User: A nanobody covers a surface of strands, loops and helix on the glycine cleavage system H protein from Bdelloidea. What lies on that surface?

Target sequence: MSFIFPLRHCSRLLLLNNQIPRFFSVSSAVLQNTSTSDFERYYTKKHEWLNIIDKNSNEVRIGISDYAQQALGEVVYCELPTIGTKYKKSDSFATLESVKAVSDCYMPIDGEITEINEKLKEEASLINKSPYEQGWLAQAKVDDKNIKDIEKSLMNEKQYQQYIKGELDNEKAT

Starting nanobody: EVQLVESGGGVVQPGGSLRLSCVASRIDFRSNSFAWYRQTPGNQRDWLATIAYSGDTYYADSVKGRFTVSRDNAKNTVYLQMNSLRPEDTALYYCRDSEYLYWGQGTLVTVSS

Expert: The target offers acidic Asp54, Glu59, Glu115 and Glu118, basic Arg61, Lys119 and Lys141, and nonpolar Ile53 and Ile83. Numbering runs sequentially along each chain, without an antibody scheme. All structures and binding effects here are computed, not measured.

User: What does the binder substitution p.Arg30Ser do?

Expert: The variant ranks about the same. Neither arginine nor serine at this CDR1 position keeps in touch with the target, so the charge seems dispensable. The starting design remains the parent sequence, the best so far.

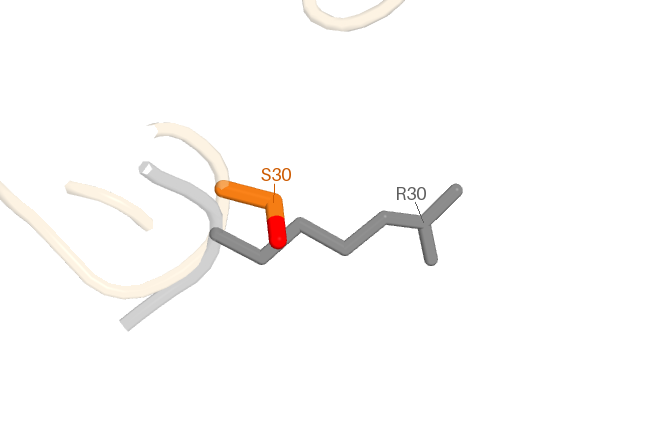
The p.Arg30Ser site, with the old side chain gray and the new one orange; target residues, blue in these close-ups, are too distant to appear. Dashes in these pictures mark polar contacts in a single prediction; only those that persist from model to model count as bonds in the text.

User: What about p.Ala52Gly/p.Tyr100Asn?

Expert: Predicted affinity increases, and this becomes the parent sequence. Position 52 in CDR2 only grazes target Glu118 before and after, while position 100 in CDR3 has no lasting contact. Elsewhere, binder Ser33 gains a hydrogen bond to Glu118 and binder Ser98 loses one to target Glu115. Smaller side chains may let the loops settle differently, but neither substitution can be credited alone.

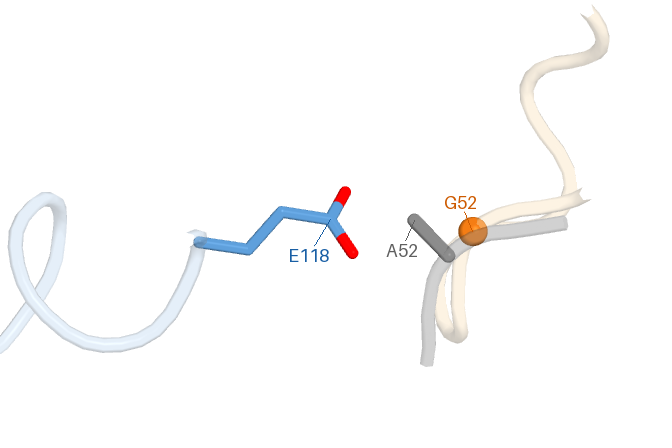
The p.Ala52Gly substitution beside target Glu118.

User: How does p.Leu101Asp fare?

Expert: It ranks far worse and is dropped. Leu101 in CDR3 rests against target Ile53 and Arg61; with aspartate, no reliable binding arrangement emerges. A short, charged side chain probably cannot replace leucine's nonpolar contact, even near an arginine.

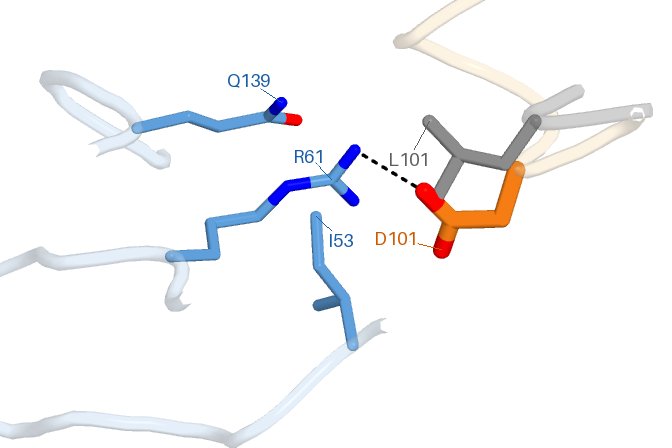
The p.Leu101Asp substitution with target Ile53, Arg61 and Gln139.

User: And p.Ser33Lys/p.Leu101Phe?

Expert: Predicted affinity decreases sharply, so the parent sequence stays. In CDR1, Ser33 hydrogen-bonds to target Glu115 and Glu118, whereas lysine forms a salt bridge with Glu115 and a hydrogen bond to the target's Ile116 backbone. Phenylalanine keeps leucine's contacts and adds target Gln139. However, binder Thr50 loses its hold on target Ile83 and the Thr114 backbone. Added bulk may displace it, though either substitution could be responsible.

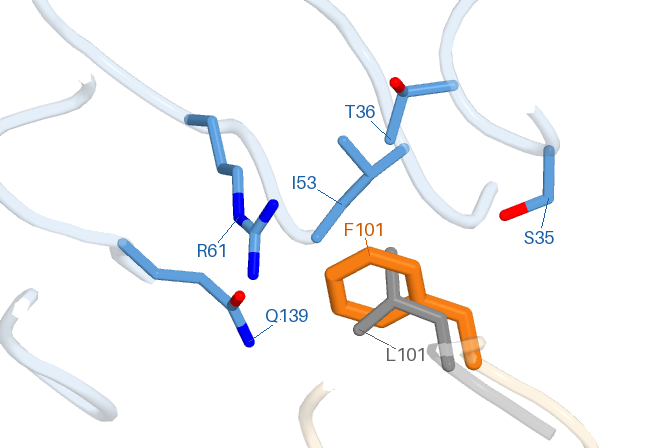
The p.Leu101Phe substitution with target Ser35, Thr36, Ile53, Arg61 and Gln139.

User: What happens with p.Arg96Glu?

Expert: This variant ranks much worse and is discarded. Arg96 in CDR3 forms salt bridges with target Asp54 and Glu59. Glutamate would bring a negative charge to that acidic pair, and repulsion plausibly explains why the complex can no longer be modelled with confidence.

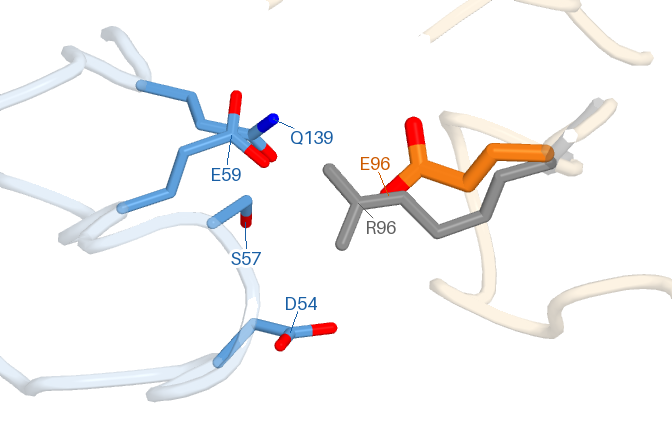
The p.Arg96Glu variant laid onto the parent's pose, with target Asp54, Ser57, Glu59 and Gln139.

User: What is the effect of p.Tyr58Pro?

Expert: A large decrease in predicted affinity rules it out. Tyr58 in CDR2 lies against target Thr82 and Ile83, but proline reaches only Ile83. Binder Trp47 also loses contact with target Glu112, and binder Asp61 its salt bridge with target Lys86. New hydrogen bonds from binder Tyr53 and Ser54, to the target's Lys119 backbone and Glu118 respectively, do not compensate. The aromatic ring is probably missed, and proline may also distort the backbone.

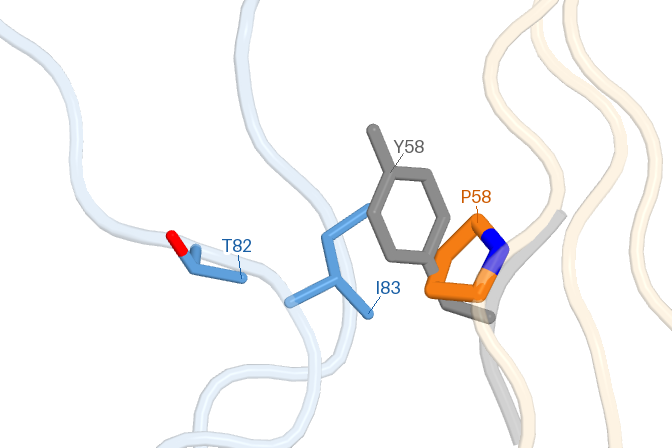
The p.Tyr58Pro substitution with target Thr82 and Ile83.

User: How about p.Ser98Gly?

Expert: It ranks better and is carried forward. This CDR3 residue keeps its backbone hydrogen bond to target Arg61 while giving up contact with target Glu115. Binder Ser54 gains a hydrogen bond to target Glu118 as binder Ser33 loses its own. The backbone appears to be what matters, and glycine may let it sit more comfortably.

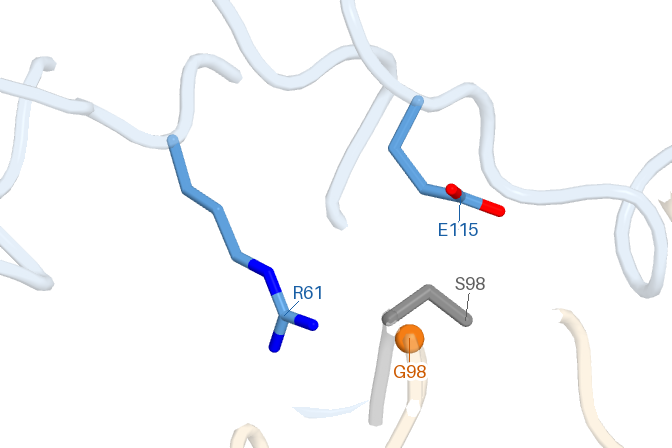
The p.Ser98Gly substitution with target Arg61 and Glu115.

User: What does p.Tyr58Lys do?

Expert: The variant ranks far below the parent sequence, so tyrosine stays. In place of a ring lying on target Thr82 and Ile83 there is a flexible, charged chain, and the binder's placement becomes uncertain. Lysine is probably a poor cover for this largely nonpolar spot.

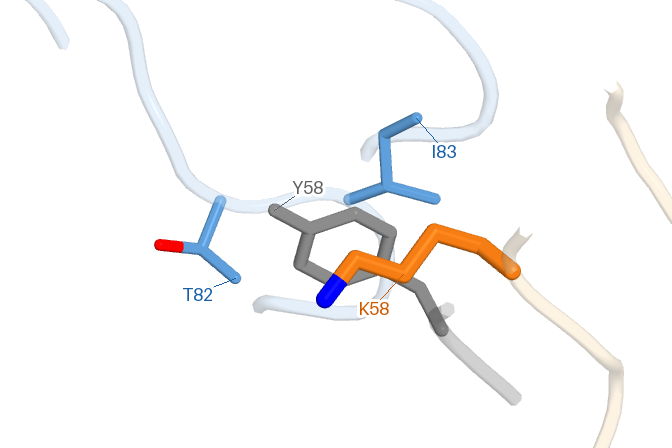
The p.Tyr58Lys substitution with target Thr82 and Ile83.

User: And p.Asn100Tyr?

Expert: Predicted affinity is essentially unchanged, and Asn100 is retained. Neither residue holds a contact with the target. Binder Gln44 gains a hydrogen bond to target Asp144, while binder Ser54 loses its bond to target Glu118. Since restoring tyrosine matters so little, the earlier paired gain may owe more to Gly52, although the background now differs.

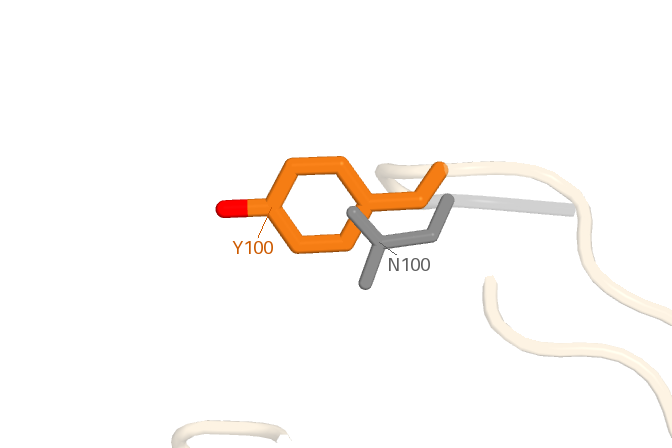
The p.Asn100Tyr site, with no target residue near enough to draw.

User: What comes of p.Tyr53Thr?

Expert: Predicted affinity increases, giving a new parent sequence. Both residues at this CDR2 position touch target Glu118 and hydrogen-bond to it through their own backbone. Tyrosine also bonds to Glu118's backbone, whereas threonine bonds to its side chain. A short hydroxyl-bearing residue may fit the carboxylate well, even though binder Ser54 loses a bond to the same glutamate.

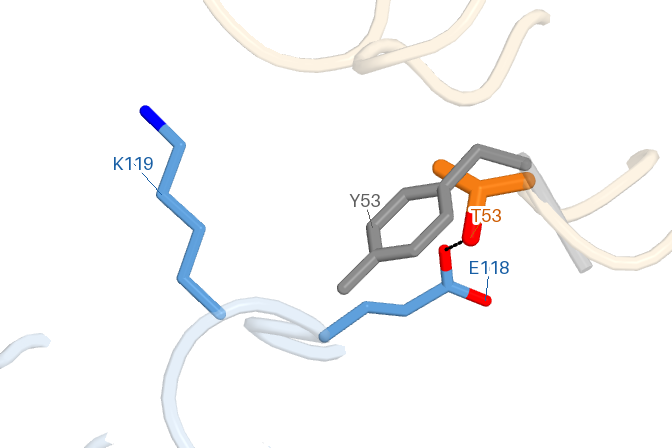
The p.Tyr53Thr substitution with target Glu118 and Lys119.

User: How does p.Leu101Ala compare?

Expert: It ranks worse and is not kept. Alanine loses leucine's contacts with target Ile53 and Arg61, presumably because it is too short. The penalty is milder than with aspartate, suggesting that losing nonpolar contact hurts and adding a negative charge hurts further.

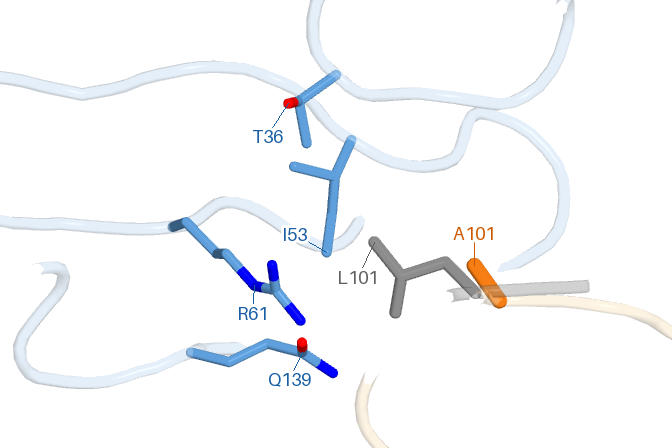
The p.Leu101Ala substitution with target Thr36, Ile53, Arg61 and Gln139.

User: What about p.Ser33Thr?

Expert: The ranking hardly moves, so serine stays. Threonine preserves the hydrogen bond to target Glu115 and adds contact with target Glu118. There seems to be room for a methyl group, but no clear reward.

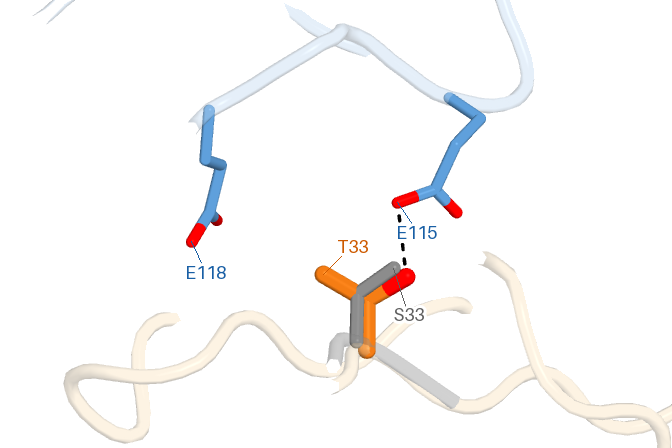
The p.Ser33Thr substitution with target Glu115 and Glu118.

User: And p.Arg96Ser?

Expert: Predicted affinity decreases, and arginine is retained. The salt bridges to target Asp54 and Glu59 vanish and the binder shifts. Its Thr53 loses the backbone bond and close contact with target Glu118, its Gly98 swaps target Arg61 for Gln139, and its Glu99 meets target Arg61 and Trp136. Arg96 thus appears to anchor the pose, with a neutral replacement costing less than an acidic one.

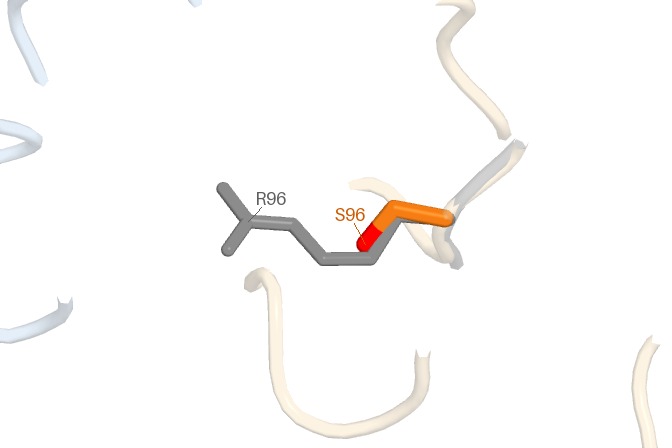
The p.Arg96Ser site, with the old binder laid onto the new pose and no target residue close enough to show.

User: What happens with p.Thr53His/p.Glu99Ser?

Expert: The pair ranks worse, leaving the parent sequence unchanged. Histidine makes the same kinds of contact with target Glu118 as threonine. In CDR3, Glu99's salt bridge with target Lys119 gives way to a backbone hydrogen bond from Ser99 to target Arg61. The lost charge pair is a plausible cause, but neither substitution is tested alone.

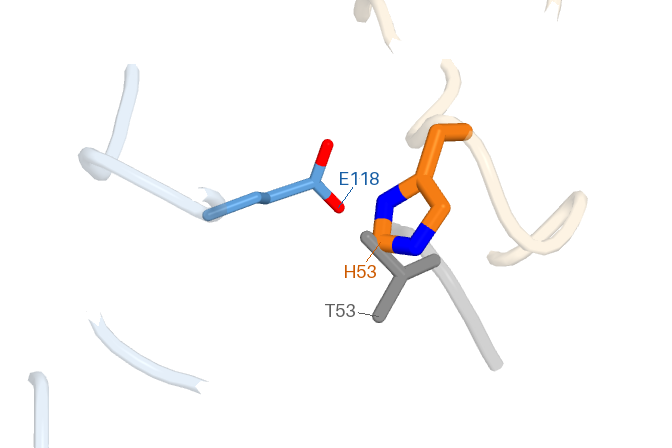
The p.Thr53His substitution beside target Glu118.

User: How does p.Tyr58Arg fare?

Expert: Predicted affinity decreases steeply, and the variant is set aside. Tyrosine's contact with target Thr82 and Ile83 goes, and no dependable pose takes its place. As with lysine, a long, positively charged chain seems unable to stand in for the ring.

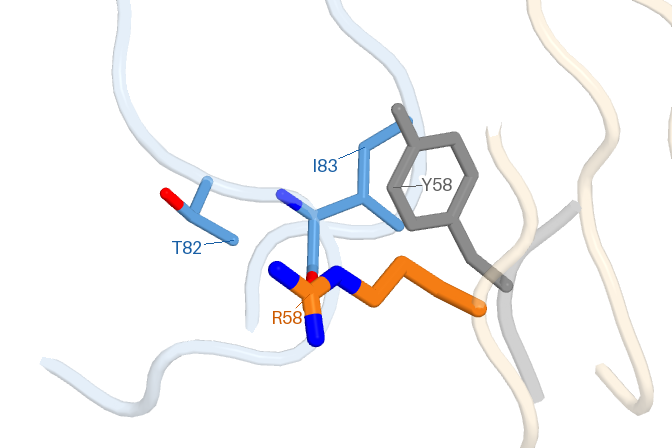
The p.Tyr58Arg substitution with target Thr82 and Ile83.

User: What does p.Ser33His do?

Expert: It ranks far worse and is not adopted. Serine hydrogen-bonds to target Glu115; histidine bonds to and presses against both Glu115 and Glu118, while binder Thr53 loses its close fit against Glu118. The richer contacts do not explain the drop. Crowding might, which would fit the tolerance of threonine and the poor showing of the variant containing Lys33.

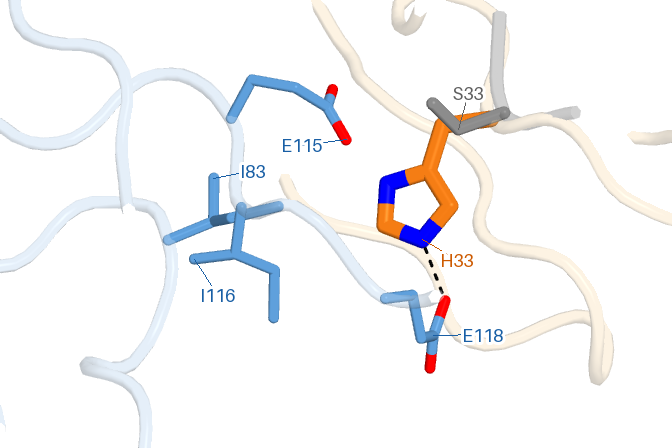
The p.Ser33His substitution with target Ile83, Glu115, Ile116 and Glu118.

User: Which design comes out best overall?

Expert: The one carrying p.Ala52Gly/p.Tyr53Thr/p.Ser98Gly/p.Tyr100Asn. It ranks far better than the start, and its interface is predicted with confidence.

Final sequence: EVQLVESGGGVVQPGGSLRLSCVASRIDFRSNSFAWYRQTPGNQRDWLATIGTSGDTYYADSVKGRFTVSRDNAKNTVYLQMNSLRPEDTALYYCRDGENLYWGQGTLVTVSS

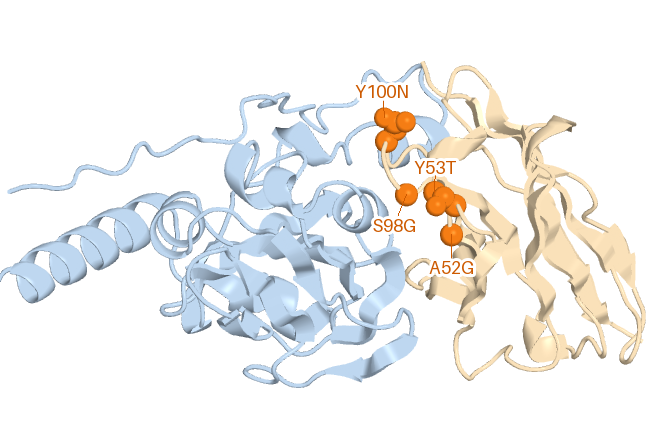
The whole final complex, with the target pale blue, the binder pale orange and side chains that differ from the start as orange spheres.

User: What does this target want from a binder?

Expert: The predictions favor arginine at binder position 96 against target Asp54 and Glu59, tyrosine at 58 over Thr82 and Ile83, and leucine at 101 against Ile53 and Arg61. Near the target's Glu115 and Glu118 they favor small residues: serine or threonine at 33, threonine at 53 and perhaps glycine at 52. Glycine suits 98, where the backbone bonds to target Arg61, and Glu99 is probably worth keeping opposite target Lys119.

The framework also contributes in the model, though it is never varied. Binder Tyr37, Arg45 and Trp103 cover the target stretch from Asp54 to Glu59, Trp47 lies on the Ile83 region, and Asp46 and Asp61 pair with target Lys141 and Lys86 respectively.

The predictions disfavor losing the positive charge at 96, proline or basic residues at 58, aspartate or alanine at 101, and bulk at 33, even when it adds contacts. Positions 30 and 100 appear tolerant of the changes tried.